# Reshaping a nanobody against PhoU

The target is the bacterial phosphate-specific transport system accessory protein PhoU: MRDAFHEDLDKISDSLVEMTRLVGSAMSRATTALLDSDLGLAEGVIENDVQIDAIRDDIDEMAVQLIAQQQPVATDLRIVVTALHMASSLERMGDLAEHVAKVARLRYPHKAVPPQANATIVEMAQIAERLVAQAGSIIAAKDVDGAEALHADDDEMDRLHRDMFVLLVDEGWEGGTESAIDVTLLARYFERFADHAVSVARQVAYLVTGEWEHKRRVGAPA

The starting nanobody, numbered sequentially along its chain: QVQLQESGGGLVQAGGSLRLSCAGSGRFSGIFTMAWFRQAPGKEREFVSSISLSRGITVYRDSVKGRFTIARDNAANAVYLQMNSLKPEDTAVYYCAAIDEEVPQAYWGQGTQVTVSS

Predicted complex (target, then binder):
Amino acid sequence: MRDAFHEDLDKISDSLVEMTRLVGSAMSRATTALLDSDLGLAEGVIENDVQIDAIRDDIDEMAVQLIAQQQPVATDLRIVVTALHMASSLERMGDLAEHVAKVARLRYPHKAVPPQANATIVEMAQIAERLVAQAGSIIAAKDVDGAEALHADDDEMDRLHRDMFVLLVDEGWEGGTESAIDVTLLARYFERFADHAVSVARQVAYLVTGEWEHKRRVGAPA
Amino acid sequence: QVQLQESGGGLVQAGGSLRLSCAGSGRFSGIFTMAWFRQAPGKEREFVSSISLSRGITVYRDSVKGRFTIARDNAANAVYLQMNSLKPEDTAVYYCAAIDEEVPQAYWGQGTQVTVSS
Repeated sequence: MRDAFHEDLDKISDSLVEMTRLVGSAMSRATTALLDSDLGLAEGVIENDVQIDAIRDDIDEMAVQLIAQQQPVATDLRIVVTALHMASSLERMGDLAEHVAKVARLRYPHKAVPPQANATIVEMAQIAERLVAQAGSIIAAKDVDGAEALHADDDEMDRLHRDMFVLLVDEGWEGGTESAIDVTLLARYFERFADHAVSVARQVAYLVTGEWEHKRRVGAPA
Repeated sequence: QVQLQESGGGLVQAGGSLRLSCAGSGRFSGIFTMAWFRQAPGKEREFVSSISLSRGITVYRDSVKGRFTIARDNAANAVYLQMNSLKPEDTAVYYCAAIDEEVPQAYWGQGTQVTVSS
């Protein structure tokens, strides 16, 4: 009976939602540590990355048990694989939050973000946090089309990433070499975090329907 | 551990050209961007140009845009800076940097002197 398969998949989906909350919290705290030069908070984010790893391990075990007990084939097996890909992306997002915290720690007691870049970093962080929260809501609601609402923030993240480079190449840049390296790294971390969040949200359509997003777009009635 | 060595510097007249090379060795797995910085006497080190290793996206300081071209050779872990229409204000020690995203830090070469005479 497929009822047992859906119950097991719902448990995996619940764990994916919990991962989005953990990685969102990690990025929020990493950003605060970065902007406030808070060593203790930065070290806490770095130490707590193991909680995200533990949820990933639980999802892997649930997937193995689901396969062993339900013996899914074709579309159902691909759905389980999709859930594993989503978990991998969320684990990488945790790594990116940890990297932000490591930049904060590296520059303590000084701020890594110079005044010229502060507003851009704040905006990038806010978008990153919003996108992962939305990804979590989309998973929880099984919202097949929910990822379409994320493209505006994804585009804005791309613009902010370009804006950071405009600041760095300007002759009026006063942050120096160290800060240029730091903001280059930070911009990459926020942009990659956002990309993973959007990718996770897009995979919900396949998690629910079994039809991969690129096949939906290619095979959809024009 | 990444190690970088610059070469190709020298003395050149204004309007001339030079091509800098940066050869990298060691573990490059976390390196996502390579860059050129320069330091004129009595000034702080400043960004010149960068190139991403995966997509080849280039960035240039405004004062060198159109005159300098950065290129990469990923198989050799190398980057190059073609410097045309050189000006006396381009006189500096030029440093190669490799930026590691997995261990947030930059690795630096020892620099190569570029001197542009009037």

Every structure and outcome here is a model's prediction, not an experimental result.

## CDR3, CDR1 and the surface around target R188

Problem: Predict the effect of E101→R, in the binder's CDR3, on complex formation.

Solution: Complex formation is predicted to be strongly disfavoured. Binder E101 forms salt bridges with target R188 and R192 and a backbone hydrogen bond with target Y189, whereas the mutant cannot be placed reliably. Arginine probably turns attraction into repulsion at this positive patch.

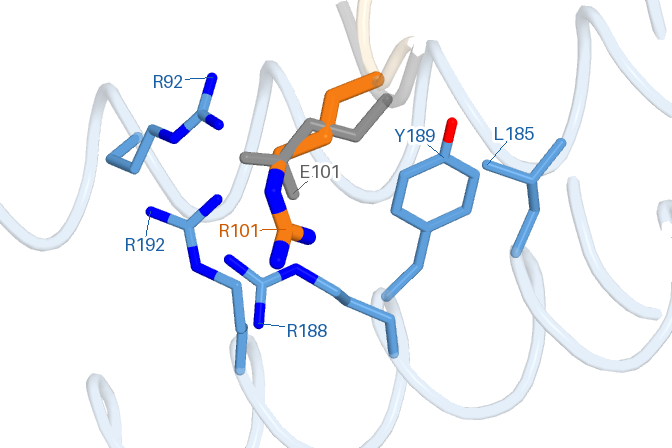
E101→R overlaid on the earlier pose, with the old side chain gray, the new one orange and target residues, including R188, Y189 and R192, blue. Each close-up shows one of several predicted models, with close polar atoms joined by dashes; the text goes by what most predictions agree on, which may be fewer bonds.

Problem: Up, down, or flat: binding after D100→I/E101→L in CDR3?

Solution: Sharply down, in the prediction. Binder D100 only grazes target L185 and Y189, but E101 supplies salt bridges that leucine cannot. No dependable pose emerges, and either change could be responsible.

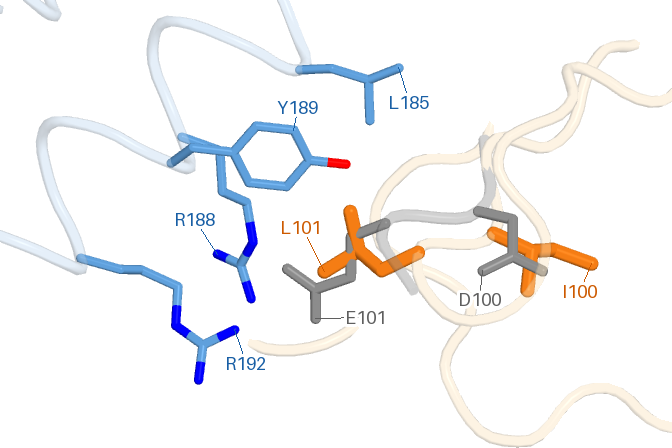
D100→I/E101→L overlaid on the earlier pose, near target R188, Y189 and R192.

Problem: Is the F32→Y/I99→L mutant worse at binding than the running best?

Solution: Yes, it is predicted to be far worse. In CDR1, F32 rests against target T184, L185 and R188, and tyrosine loses T184. In CDR3, leucine keeps I99's contact with target I181 but trades L185 for T184. Although binder E101 gains a salt bridge with target R92, these conservative changes together seem to spoil a close fit.

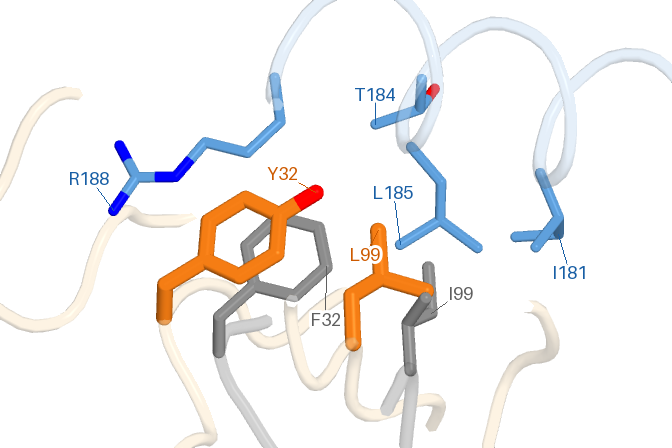
F32→Y/I99→L beside target I181, T184, L185 and R188.

Problem: Does F32→I/S54→G/R55→G/V103→E make this binder stickier?

Solution: No, it is modelled as much less sticky. Isoleucine at 32 keeps target R188 but loses T184 and L185. The other changes, in CDR2 and CDR3, make no lasting contact before or after. Losing the ring is a plausible cause, though the glycines may also loosen CDR2.

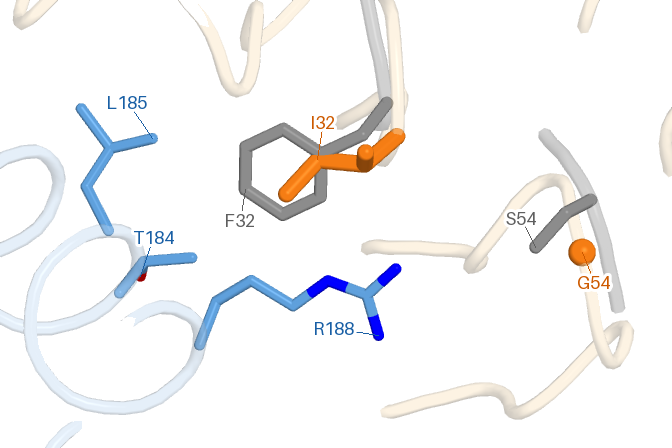
F32→I and S54→G with target T184, L185 and R188.

Problem: Does F32→V/E102→G, spanning CDR1 and CDR3, improve binding?

Solution: No, predicted binding is far worse. The binder gives up both the ring lying against target T184, L185 and R188 and the salt bridge from E102 to target R92. The mutant's placement is uncertain, and the two losses cannot be separated.

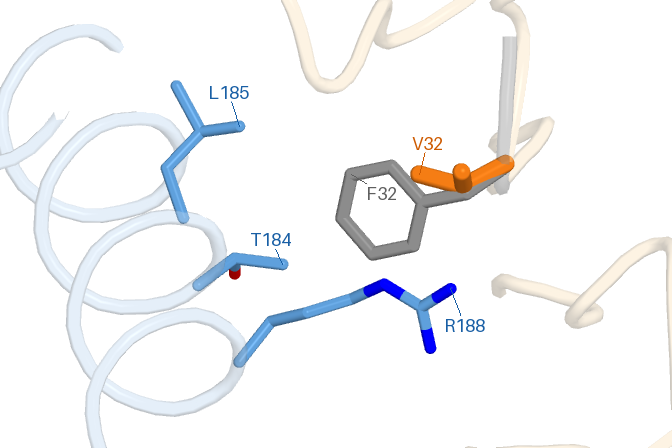
F32→V overlaid on the earlier pose, by target T184, L185 and R188.

Problem: Is complex formation favoured or disfavoured by E101→T in CDR3?

Solution: Heavily disfavoured, the model predicts, with no convincing pose. Threonine brings no positive charge, so repulsion cannot explain this result. Taken with E101→R, it suggests that glutamate's pairing with the target arginines is itself valuable. The starting design remains the running best.

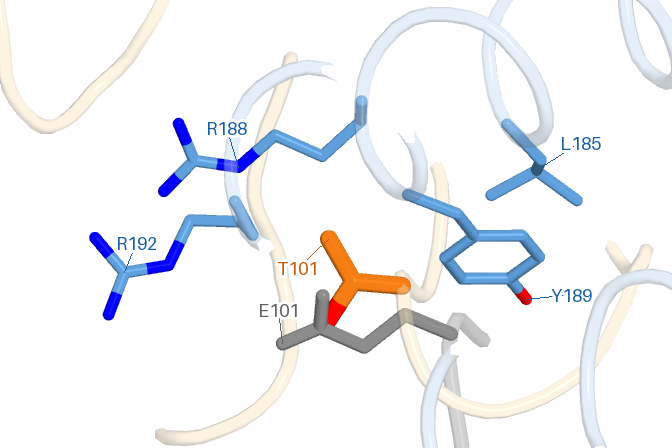
E101→T with target L185, R188, Y189 and R192.

## CDR3 and the target helices bearing V103 and I181

Problem: Predict the effect of P104→V, in CDR3, on complex formation.

Solution: Complex formation is predicted to be favoured. Proline only skims the target, whereas valine settles against target H99, K102 and V103. Binder framework residue F37 also gains target A180. The branched side chain, or release from proline's backbone constraint, may let the loop sit closer. This mutant becomes the running best.

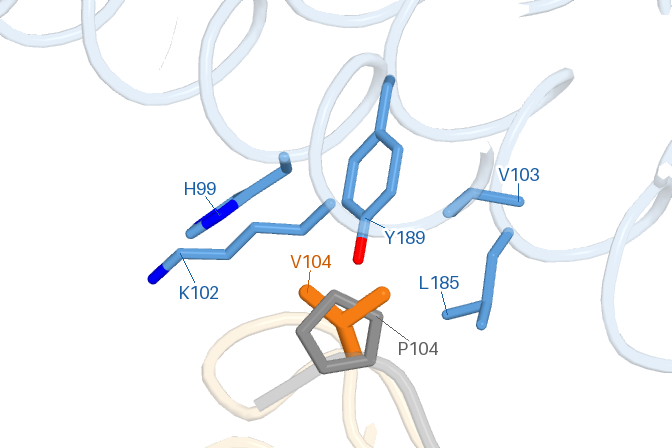
P104→V with target H99, K102, V103, L185 and Y189.

Problem: Up, down, or flat: binding after I99→L/E102→Y/V104→I/A106→I, all in CDR3?

Solution: Far down, by prediction. In the running best, I99 touches target I181, T184 and L185, A106 touches target I181, V104 meets the helix bearing target H99, and E102 pairs with target R92. Added bulk and the lost charge may both matter, but there is no trustworthy mutant pose to check.

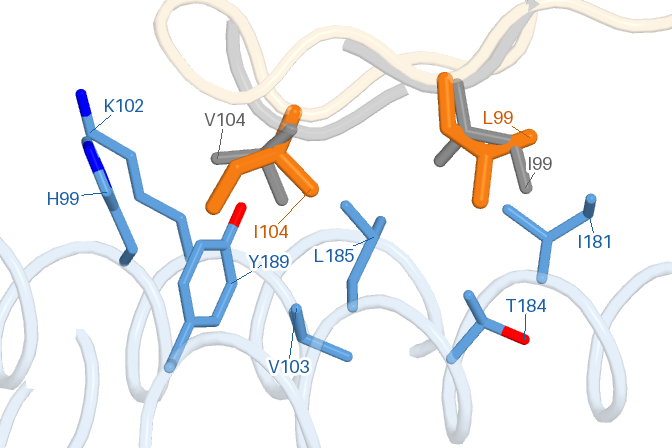
V104→I and I99→L overlaid on the earlier pose, near target H99, K102, V103, I181 and L185.

Problem: Is the F32→L/I99→E/E101→N/A106→S mutant worse at binding than the running best?

Solution: Yes, it is computed to be much worse, with no reliable placement. The binder loses its ring at 32 and its charge at 101, while positions 99 and 106 turn polar opposite hydrophobic target I181. Any of these could contribute.

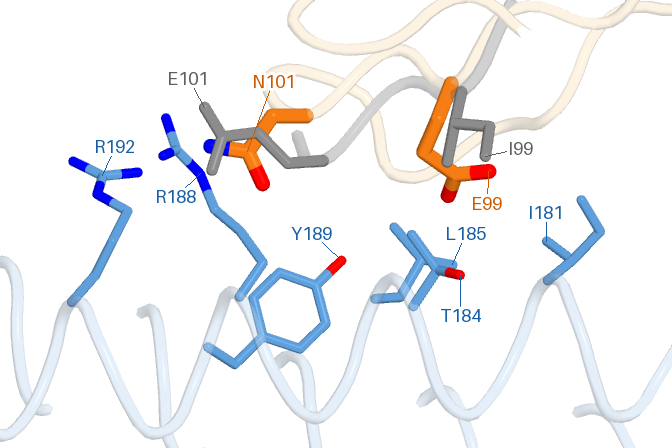
E101→N and I99→E overlaid on the earlier pose, near target I181, L185, R188 and R192.

## CDR2 and its surroundings

Problem: Does S52→D/S54→D, in CDR2, make this binder stickier?

Solution: Yes, it is predicted to be stickier. Neither serine holds a steady contact, but binder D54 forms a salt bridge with target R188, while D52 has no partner in this mutant. Another acid beside that arginine plausibly helps, though neither change is tested alone. Both join the running best.

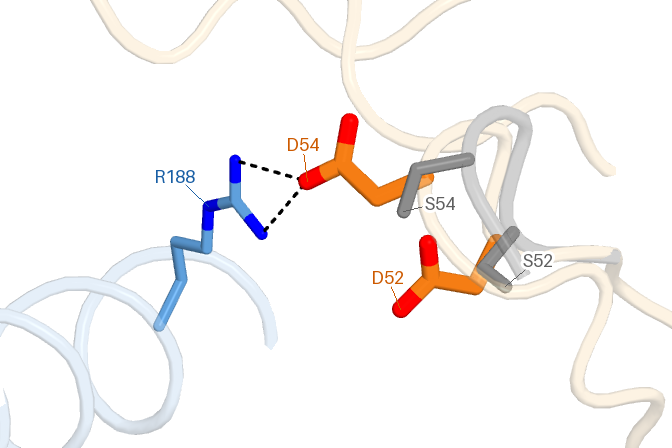
S52→D/S54→D with target R188.

## CDR3 and the surface around target L185

Problem: Does Q105→K, in CDR3, improve binding?

Solution: No, it is predicted to be roughly neutral. Glutamine and lysine alike merely brush target L185, and the new charge finds no partner. The running best is unchanged.

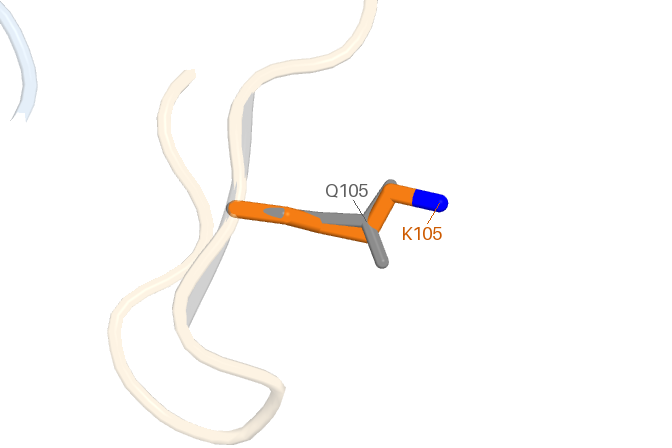
Q105→K, with no target residue near enough to draw.

Problem: Is complex formation favoured or disfavoured by the binder changes V59→T/I99→V/D100→S/A106→D?

Solution: Strongly disfavoured, in the model. CDR2 position 59 shifts from target F165 to V169, the shorter V99 loses target T184, and position 100 stays peripheral. D106 puts a charge against target I181, which is probably costly. Elsewhere, binder F37 loses target A180, and binder D62 loses its packing and backbone hydrogen bond with target V169, so the disturbance extends into the framework.

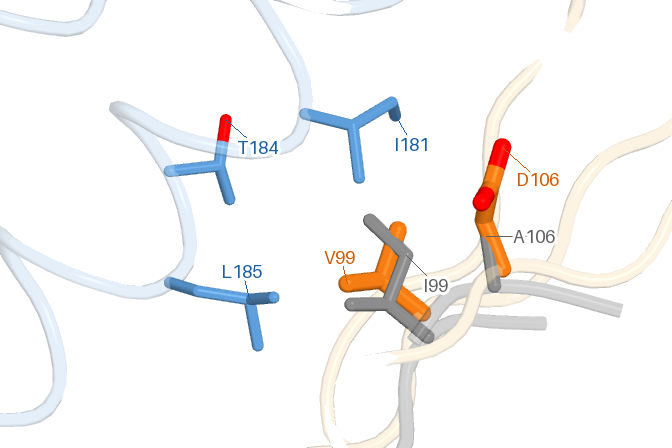
I99→V and A106→D with target I181, T184 and L185.

Problem: Predict the effect of D100→L, in CDR3, on complex formation.

Solution: Complex formation is predicted to be greatly disfavoured. Both side chains hardly reach target L185 and Y189, but their neighbours suffer: binder I99 loses target T184, and binder E101 and E102 lose their salt bridges to target R192 and R92, respectively. A new bridge from binder R55 to target E191 does not compensate. A polar residue at 100 may help shape the loop.

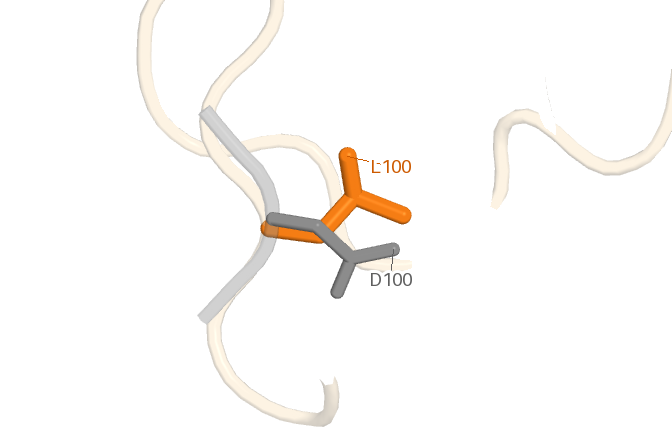
D100→L, with no target residue within drawing range.

## The three CDRs and the surface around target T184

Problem: Up, down, or flat: binding after T33→N/R55→S/T58→A/Q105→K, across all three CDRs?

Solution: Up, the model predicts. Binder N33 reaches target T184, where threonine has no stable contact. S55 drops a faint contact with target E191, position 58 stays unengaged, and position 105 still grazes target L185. Binder D52 now bridges to target R188, and packing against target V169 passes from binder D62 to V59. No single change can claim the gain, and all four enter the running best.

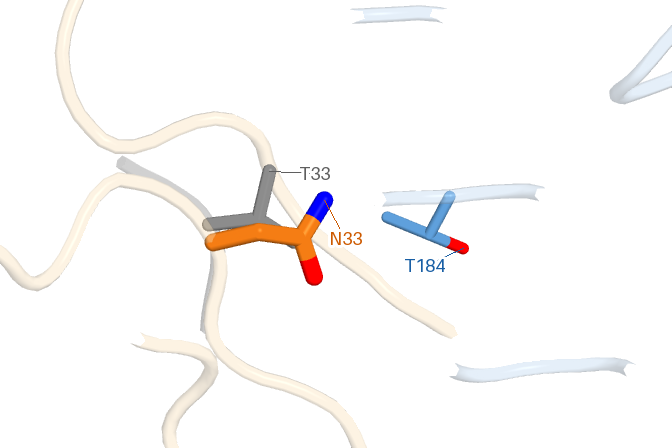
T33→N beside target T184.

Problem: Is the CDR1 mutant N33→S worse at binding than the running best?

Solution: No, it is predicted to be about equivalent. Serine gives up the contact with target T184, which suggests that this contact alone does not explain the preceding gain. The running best keeps N33.

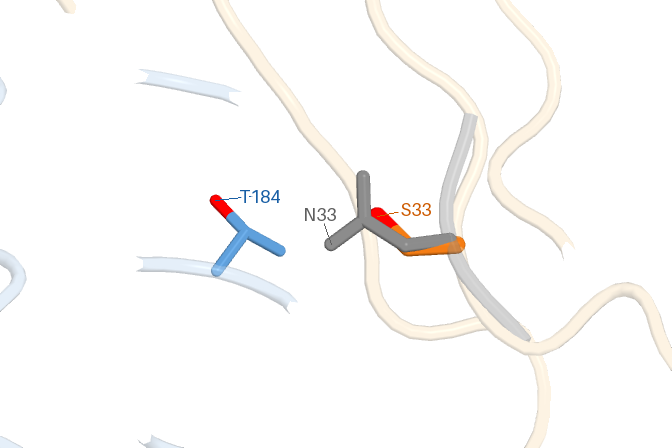
N33→S beside target T184.

Problem: Does N33→W/D100→G/E102→G/V104→A make this binder stickier?

Solution: No, it is expected to be far less sticky. Tryptophan adds target I181 to T184, while alanine keeps target V103 and exchanges H99 and K102 for L106. The glycines replace residues that by now make only glancing contacts, but may slacken CDR3. Binder F32, F37 and F47 also lose target T184, A180 and L168, respectively, so the new packing comes with losses across the interface.

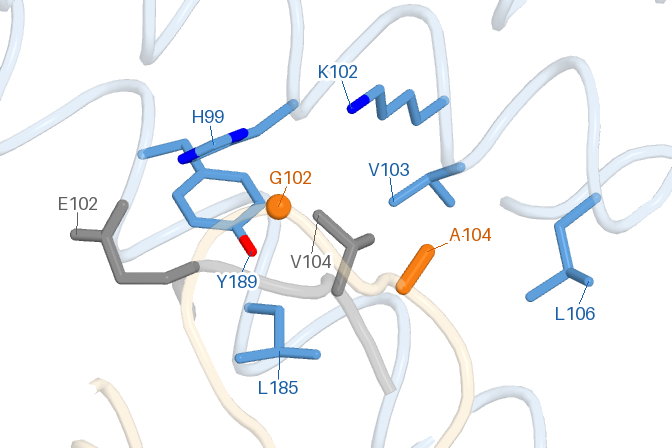
V104→A and E102→G near target H99, K102, V103 and L106.

Problem: Does D100→N, in CDR3, improve binding?

Solution: No, the computed effect is roughly neutral. Asparagine still skims target L185, though no longer Y189, and binder E101 gains packing against target R188. Set beside D100→L, this suggests that polarity and shape matter more here than charge. The running best retains D100.

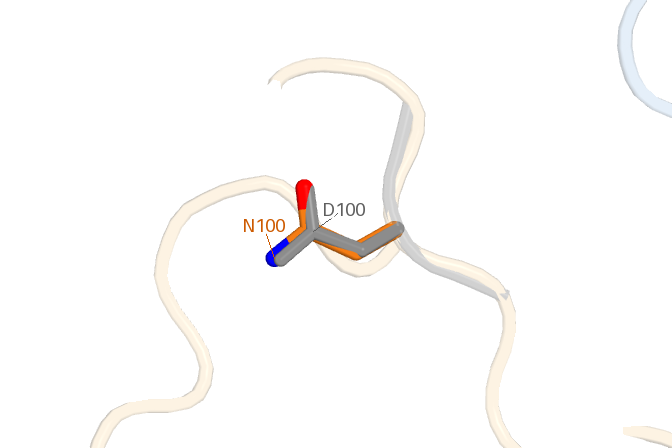
D100→N, with no target residue close enough to show.

Problem: Is complex formation favoured or disfavoured by F32→H/D52→I, in CDR1 and CDR2?

Solution: Disfavoured by a wide predicted margin. Histidine loses target T184 and L185 and scarcely reaches R188, while isoleucine removes D52's salt bridge to that arginine. Binder N33 also loses target T184, although binder E101 gains packing on R188. Lost ring contacts and lost charge may both contribute, and neither change is kept.

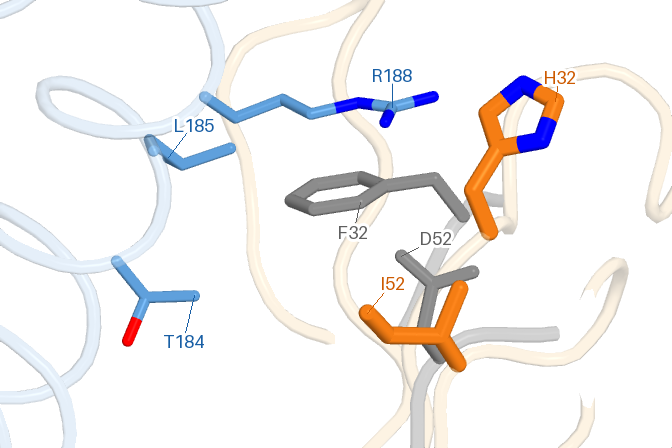
F32→H/D52→I with target T184, L185 and R188.

## The whole interface

The overall best carries T33→N/S52→D/S54→D/R55→S/T58→A/P104→V/Q105→K. It is predicted to bind far better than the starting nanobody, and its interface is modelled with confidence.

Its sequence: QVQLQESGGGLVQAGGSLRLSCAGSGRFSGIFNMAWFRQAPGKEREFVSSIDLDSGIAVYRDSVKGRFTIARDNAANAVYLQMNSLKPEDTAVYYCAAIDEEVVKAYWGQGTQVTVSS

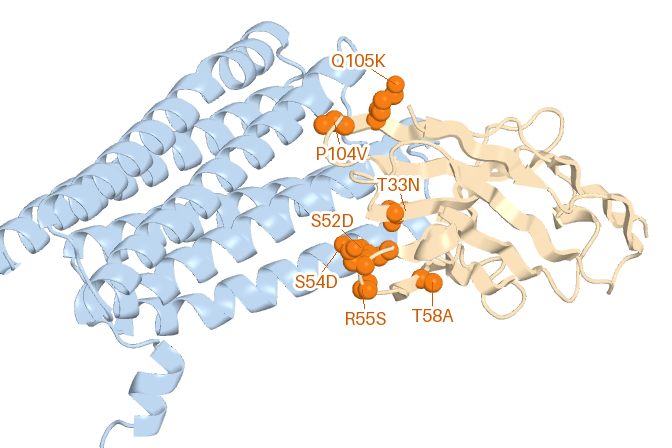
The final complex, with the target pale blue, the binder pale orange and side chains that differ from the start as orange spheres.

What does PhoU want from a binder? The predictions favour acids around target R188, supplied by binder E101, D52 and D54, with the clearest evidence for E101. Beside them, they favour closely fitted nonpolar side chains on target I181, T184 and L185: phenylalanine at binder position 32, isoleucine at 99 and alanine at 106, though these are only ever changed in combination. Valine at 104 extends the packing to target H99, K102 and V103.

The binder's framework completes the modelled interface, although no mutant tests it directly. F37 and W108 cover target T177 and I181, F47 joins CDR2's V59 on target V169, and R61 and S63 make polar contacts with target E171.

The predictions tolerate serine for asparagine at binder position 33 and either glutamine or lysine at 105, and they favour aspartate or asparagine over leucine at 100. They argue against removing or reversing the charge at 101 and, less directly, against replacing F32, putting acids against target I181, or introducing glycines into the loops.